# Side-chain chemistry of a minibinder against a mycobacterial glycosyltransferase

This site on a Mycobacterium glycosyltransferase mixes nonpolar helix and strand surfaces with charged side chains and loops. A helical minibinder must cover the greasy parts without leaving buried polar groups unpaired. All structures and binding effects here are computed, and none is measured.

Target sequence: MKFVLAAHGTRGDIEPCATVGAELRRRGHDVRMAVPPNLVGFVDAAGVPAVSYGPDTREQVVAVADFTHNALKVQNPVNFMRDLRELFVDGWAEMSRTLTSLADGADLLVTGQTYHGVVANVAEYYDIPVAGLHHFPVRVNGQLGVP

Starting binder, the first working design: GEEFRRRLEKLEAKYSEILYPIYLQMAEVLDRLGEALKEGDKPEIARALRELEDLLKKEDEVNMEFDKEFDKLFEEYLREMEEEERRGGSH

Co-folded model of the target and the binder:
């Protein structure tokens, strides 16, 4: 089977998917990963083919630190909210294109929590099931409204 | 410092060893889920989904234990930094 695992976040957020992906590959499956640019090397070292997608998480950390610094100097909530929004929605179109290219012929998409909506949109486009390695494990079943 | 990093590396190695079998089981469940979805085997799909949910709960429990041990280690680190400041005064 072909699995596409998409994860975005820090190394701690990527490592679960990379470990799962490496084992699926050891089982003889075609496994592809999409991860932040700064973590492609980490996933490659784990033995899973990876492409970069989405923003560099080091850049996001720096941008949050700059926001904190600016908030202490100048209280401008409109600029703060706009810049914060840009950190999290920037590059959505690029992420969608990358995952769309990667997911062609995939049997299952697997997603982490961050940007799972982009993965779900690609899965819907190909009519491919998606499983989450977070509190909502599979959209095909769709029912994990956990109390 | 150097002792904190050494202790943190040891703690991370301990929890990586505990988590590794859970991730192997997640891979096995995803393998069965993928096959069941291709075959339209609804009972197997439901079983695989329950197993995946249970594995995610186990992972959360392990991460909570890691967080507790990390907090203790970090408190010791902060105490050691305060003692170094009283003794040497870096600034």
């Amino acid at each position: 089977m072909k699995f596409v695992l998409a994860a975005h976040g820090t190394r701690g957020d990527i490592e679960p998917c990379a470990t799962v992906g490496a084992e699926l590959r050891r089982r003889g499956h075609d496994v592809r990963m999409a991860v932040p640019p700064n973590l492609v090397g980490f996933v490659d070292a784990a033995g899973v083919p990876a492409v970069s997608y989405g923003p560099d998480t080091r850049e996001q950390v720096v941008a949050v630190a700059d926001f904190t610094h600016n908030a202490l100097k100048v209280q401008n909530p409109v600029n703060f909210m706009r810049d914060l929004r840009e950190l999290f929605v920037d590059g959505w179109a690029e992420m969608s294109r990358t995952l769309t290219s990667l997911a062609d012929g995939a049997d299952l998409l697997v997603t982490g929590q961050t940007y799972h909506g982009v993965v779900a949109n690609v899965a819907e486009y190909y009519d491919i099931p998606v499983a989450g390695l977070h509190h909502f494990p599979v959209r095909v079943n769709g029912q994990l409204g956990v109390p | 410092g150097e002792e904190f990093r050494r202790r943190l590396e040891k703690l991370e190695a301990k929890y990586s060893e505990i988590l590794y079998p859970i991730y192997l089981q997640m891979a096995e469940v995803l393998d069965r889920l993928g096959e069941a979805l291709k075959e339209g085997d609804k009972p197997e799909i439901a079983r695989a989904l329950r197993e995946l949910e249970d594995l995610l709960k186990k992972e959360d429990e392990v991460n909570m234990e890691f967080d507790k041990e990390f907090d203790k280690l970090f408190e010791e680190y902060l105490r050691e930094m305060e003692e170094e400041e009283r003794r040497g005064g870096s600034h």

Mutations are always in the binder, and each trial is compared with the working design.

## The target's Arg139 loop

Trial 1 introduces S16D/E59D/D67N. Ser16 and Glu59 graze target Glu15 and Pro16, respectively, while Asp67 has no steady partner. The model suggests that affinity rises, and this becomes the working design. Asp16 forms a salt bridge with target Arg139 despite lying near Glu15, and Asp59 brushes His135. Asn67 hydrogen-bonds to the target backbone at Val138 and Val140, plausibly because an amide can donate as well as accept. Either new pairing could contribute.

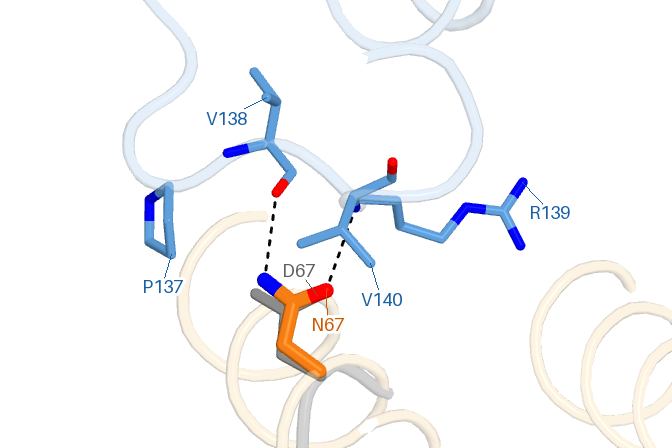
D67N beside target Pro137 to Val140, with the old binder laid onto the new pose (old side chain gray, new orange, target blue). Here and below, any dashes link polar atoms that lie close in one sampled model; the text follows the consensus of the predictions, so the two can differ.

Trial 2, L37R/D59S/N67K, replaces those new residues at 59 and 67, along with a leucine resting on target Pro129. Predicted target engagement is greatly reduced, and the model cannot place the binder reliably. Losing the amide's backbone bonds or putting charge against proline could be responsible.

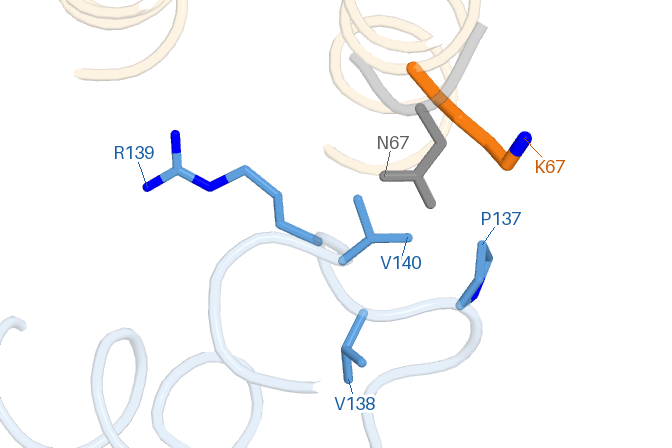
N67K near target Pro137 to Val140, superimposed on the earlier pose.

## The target helix and adjoining His29

Trial 3 makes A27R/D31L/D60G. Ala27 nestles among target Val20, Glu23 and Leu24, Asp31 pairs with Arg27 and hydrogen-bonds to His29, and Asp60 meets Pro137. The computed verdict on binding is much worse, with no dependable pose. Arginine may crowd the alanine's niche, leucine cannot form a salt bridge, and glycine may loosen the helix.

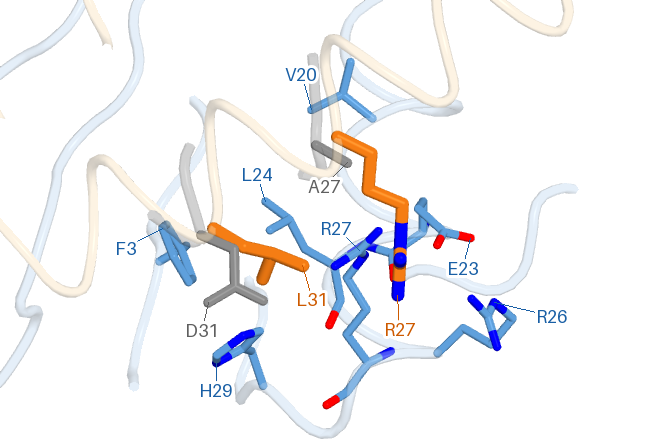
D31L and A27R near target Val20, Leu24, Arg27 and His29, superimposed on the earlier pose.

Trial 4, D31N/N67H, alters the binder's links to target Arg27 and the loop backbone. The model puts affinity far lower and settles on no arrangement. Asparagine keeps aspartate's shape without its charge, and histidine may miss the amide's bonding geometry, so either could matter.

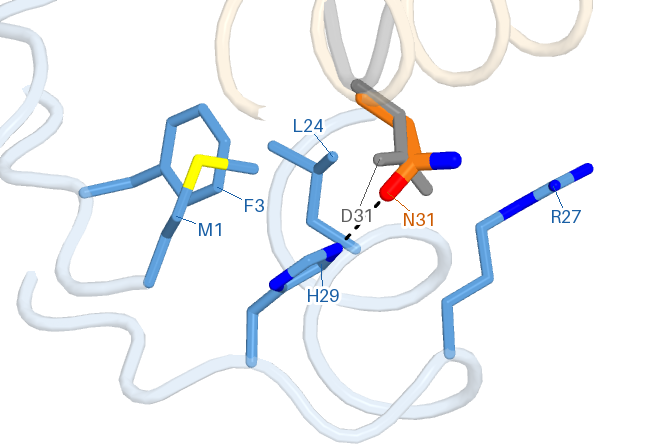
D31N near target Leu24, Arg27 and His29.

Trial 5 tests E12S/L19I/Y20F. Glu12 and Leu19 skim target Arg139, Glu12 also skims Asn141, and Tyr20 leans on Thr19. Predicted engagement drops sharply. Ser12 and Ile19 lack steady partners, while Phe20 still meets Thr19. These small contact changes do not explain so large a loss.

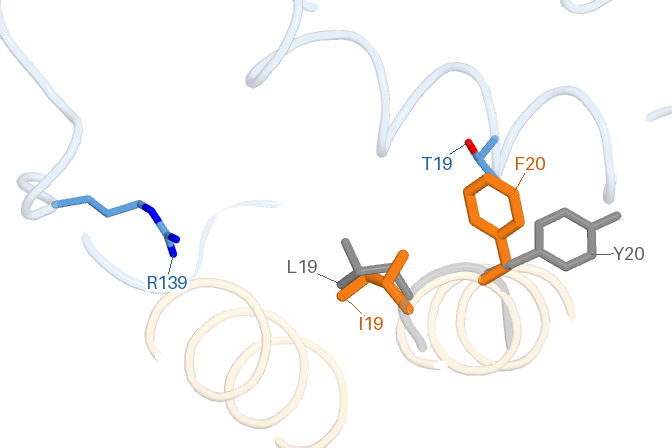
Y20F and L19I with target Thr19 and Arg139.

## The target's Leu133 strand and its surroundings

Trial 6, L33R/L56N, replaces leucines that respectively graze target Leu108 and Ala131 and rest against Leu133. Computed binding holds steady, and the working design is retained. Arg33 hydrogen-bonds to the target backbone at Val130, and Asn56 at Gly132 and His134. The new bonds may only offset the nonpolar contact surrendered.

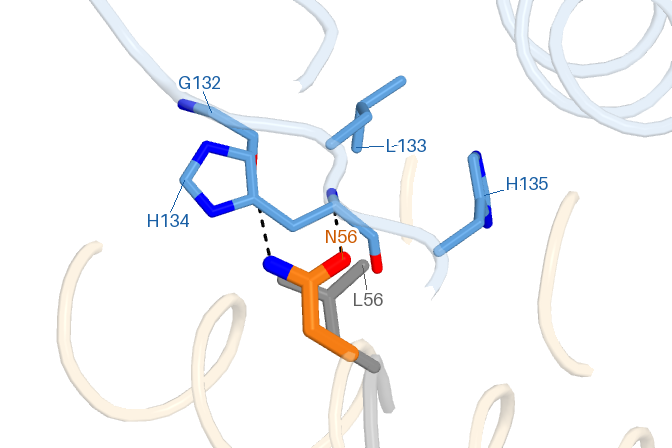
L56N beside target Gly132 to His135.

Trial 7 combines D16W/M26T/L37K, replacing partners of target Arg139, Val20 and Pro129, in that order. The model suggests much weaker affinity and leaves the pose uncertain. Removing a salt bridge, shortening a nonpolar side chain and adding charge beside proline are all plausible costs.

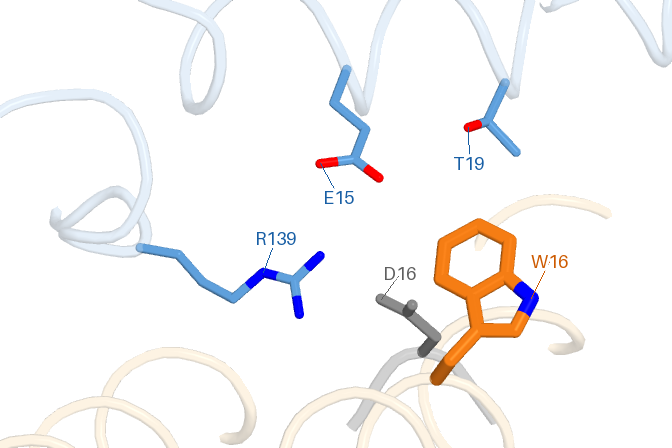
D16W near target Glu15, Thr19 and Arg139, superimposed on the earlier pose.

Trial 8, D16W/D31Y/L37I, changes the aspartates paired with target Arg139 and Arg27 and the leucine on Pro129. Expected engagement is greatly reduced. Trp16 lies against target Glu15 and Thr19, Tyr31 against Met1 and His29, and Ile37 still against Pro129. Binder Glu28 takes up a salt bridge with Arg27, but this and the aromatic contacts apparently cannot replace the original charge pairs.

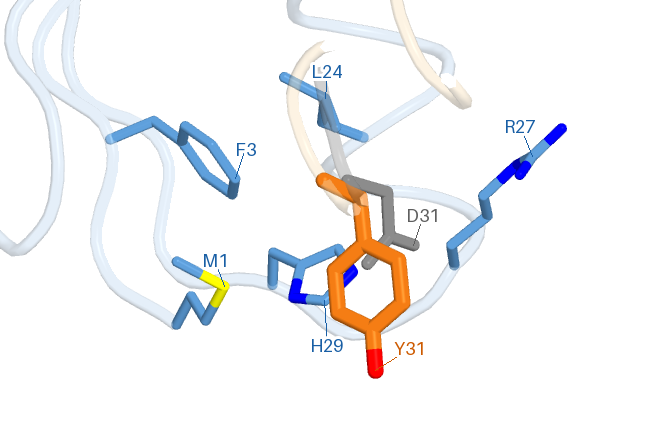
D31Y near target Met1, Arg27 and His29.

Trial 9 pairs L49R/L56N. Leu49 has no lasting target contact, and Leu56 covers target Leu133. The computed verdict is improved binding, and both mutations are carried forward. Arg49 hydrogen-bonds to the target's Val130 backbone, and Asn56 again reaches Gly132 and His134. Binder Met26 now meets Leu133, and Leu33 meets Leu108. Comparison with trial 6 suggests that position 49 is the better source of the Val130 bond, perhaps because Leu33 is spared.

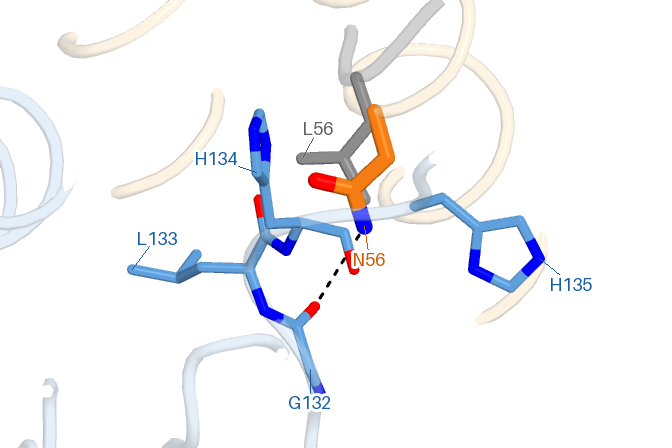
L56N with target Gly132, Leu133, His134 and His135.

## Around target Pro16, Arg27 and Pro137

Trial 10 makes Y23F/E28Y, where Tyr23 covers target Pro16 and Thr19 and Glu28 touches Arg27. The model leaves affinity about where it was, and neither is adopted. Both replacements keep the same partners, suggesting that the hydroxyl at 23 and the charge at 28 are dispensable.

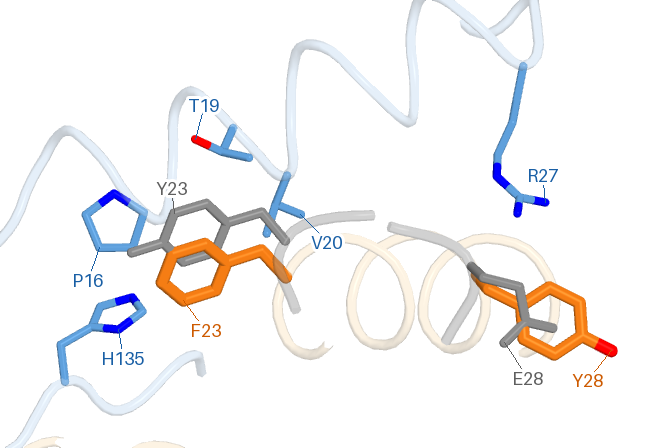
Y23F and E28Y near target Pro16, Thr19 and Arg27.

Trial 11, Y23R/L33N/K38R, replaces that tyrosine and the residues touching target Leu108 and Met1. Predicted engagement is reduced. Arg23 keeps the tyrosine's partners and adds target Val20, Arg38 stays on Met1, and Asn33 only brushes Leu108 and Ala131. Binder Arg49 and Asn56 lose their bonds to Val130 and His134, so polar groups on nonpolar surfaces may be shifting the fit.

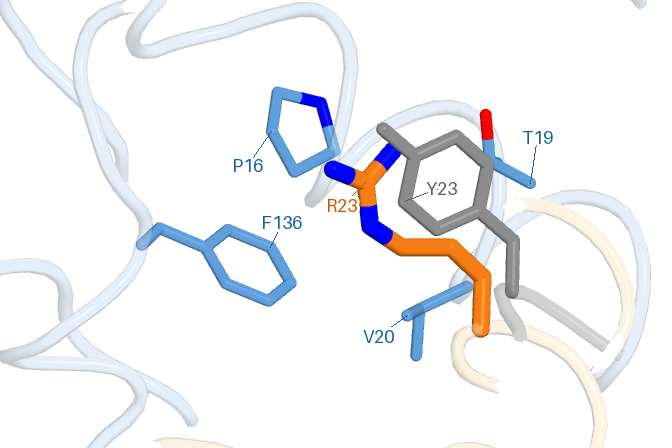
Y23R near target Pro16, Thr19 and Val20.

Trial 12 introduces E35F/D60A/M64V. Glu35 grazes target Met1, Asp60 skims His134 to Phe136, and Met64 has no regular partner. Computed binding improves, giving a new working design. Phe35 and Ala60 touch the target only lightly, but Val64 sits against Pro137. Binder Asn63 gains a hydrogen bond to that proline's backbone, and Leu19 settles against Arg139. Smaller, uncharged side chains may let the helix seat better on the loop.

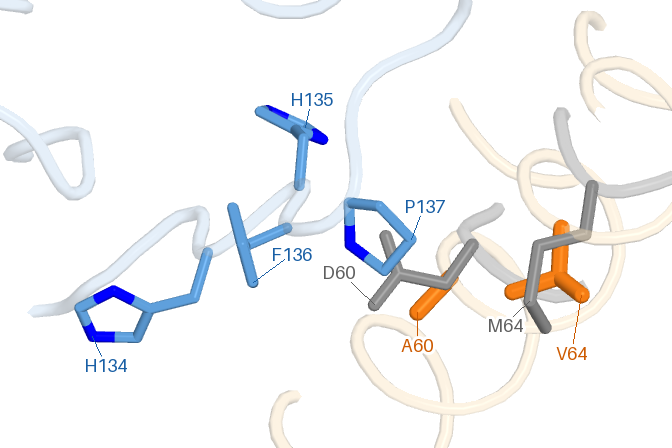
D60A and M64V beside target His134 to Pro137.

## The target's nonpolar patch and its rims

Trial 13 tests L30N/D31A/R49K. Leu30 contacts target Leu24 and Val110, Asp31 holds Arg27 and His29, and Arg49 bonds to Val130. The model suggests far lower affinity and offers no trustworthy pose. Nonpolar contact and a salt bridge are given up together, and lysine may not reproduce arginine's bond.

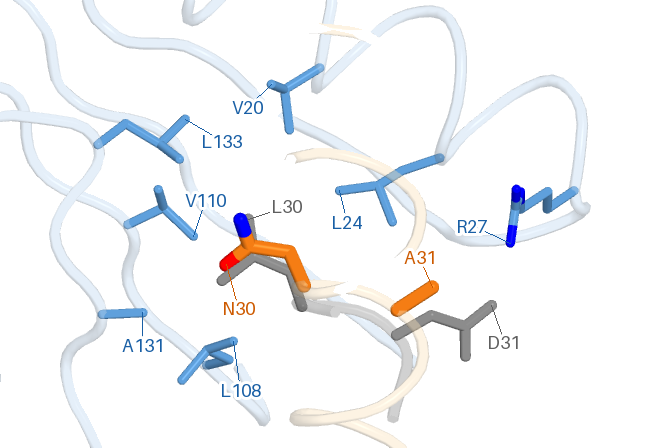
L30N and D31A near target Leu24, Arg27 and Val110, superimposed on the earlier pose.

Trial 14, D31K/N67Y/Y77I, replaces the partner of target Arg27, the amide bonded to Val138 and Val140, and a tyrosine grazing Pro147. Expected engagement falls steeply. Lys31 brings positive charge near target Arg27, Tyr67 touches Phe136 and Val140 without the backbone bonds, and Ile77 has no steady contact. Repulsion and lost hydrogen bonds probably both contribute.

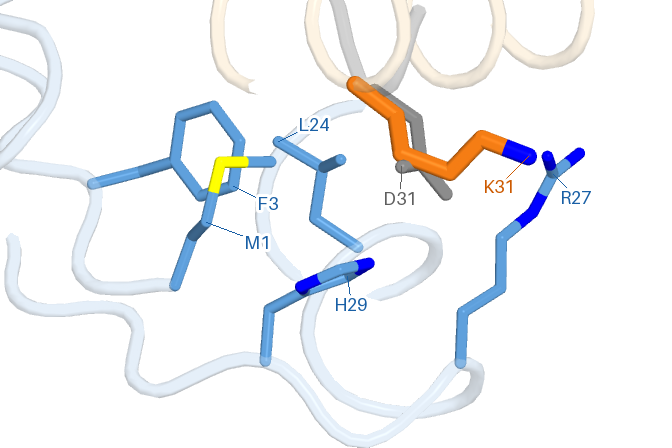
D31K near target Arg27 and His29.

Trial 15 makes L19A/L24I/L37F, changing leucines that meet target Arg139, Glu23 and Pro129, respectively. The computed verdict is little change, so the working design stands. Ala19 keeps only a faint contact, Ile24 stays on Glu23, and Phe37 spans target Pro129 and Leu108. These positions seem tolerant of nonpolar swaps, though gains and losses could cancel.

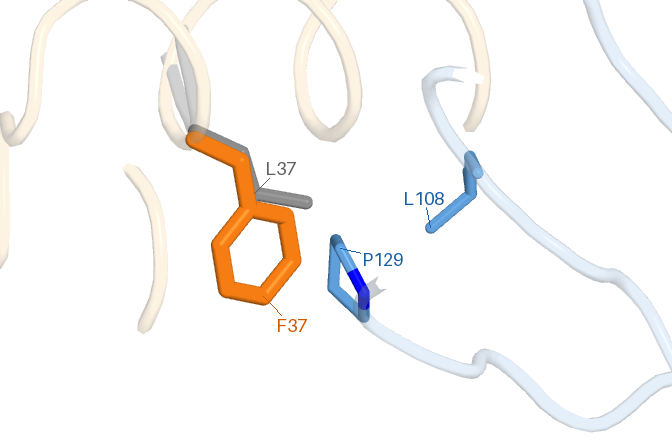
L37F with target Leu108 and Pro129.

Trial 16, L30W/N63Y, replaces the leucine on target Leu24 and Val110 and the asparagine bonded to Pro137. The model predicts much weaker affinity and cannot position the binder with confidence. Tryptophan may overfill the patch, while tyrosine removes an amide suited to the loop backbone.

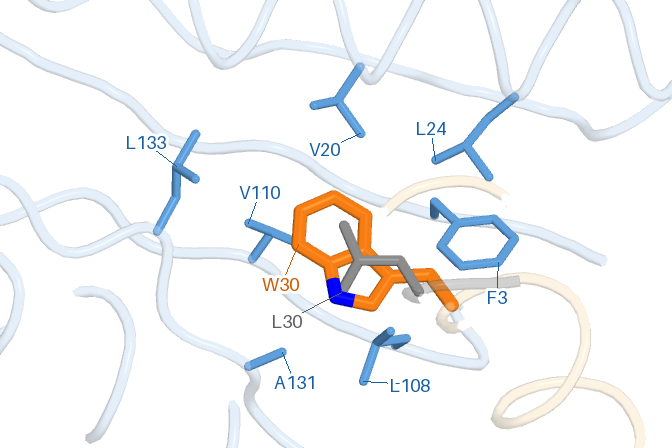
L30W near target Leu24, Leu108, Val110 and Leu133, superimposed on the earlier pose.

## The assembled interface

The best design comes from trial 12 and carries S16D/E35F/L49R/L56N/E59D/D60A/M64V/D67N. It is predicted to bind far better than the start, with a confidently modelled interface.

Final sequence: GEEFRRRLEKLEAKYDEILYPIYLQMAEVLDRLGFALKEGDKPEIARARRELEDLNKKDAEVNVEFNKEFDKLFEEYLREMEEEERRGGSH

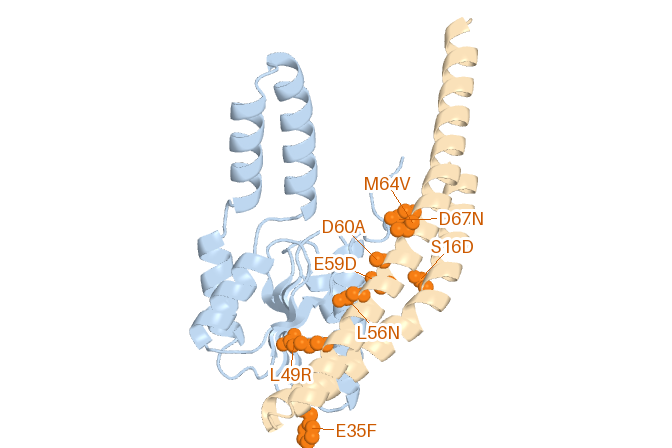
The final complex, with the target pale blue, the binder pale orange and side chains differing from the start as orange spheres.

## What this target wants

The predictions favor a nonpolar center on the binder: Met26, a small Ala27 and a medium-sized Leu30 against target Val20, Leu24, Val110 and Leu133. They also favor an aromatic ring at binder position 23 over target Pro16, a nonpolar residue at 37 beside Pro129, and compact residues at 60 and 64 near Pro137.

Around this center, they favor binder Asp16 and Asp31 opposite target Arg139 and Arg27. The target's exposed backbone from Val130 to Val140 suits hydrogen-bonding side chains, namely Arg49 and asparagines at 56, 63 and 67.

The changes to avoid are removing either aspartate, replacing the amides at 63 and 67 with larger groups, crowding positions 27 or 30, making 30 polar, and putting positive charge at 23 or 37. Every variant lacking Asp31 is predicted to bind far worse, although mutations always come in groups, so each single-position preference remains an inference.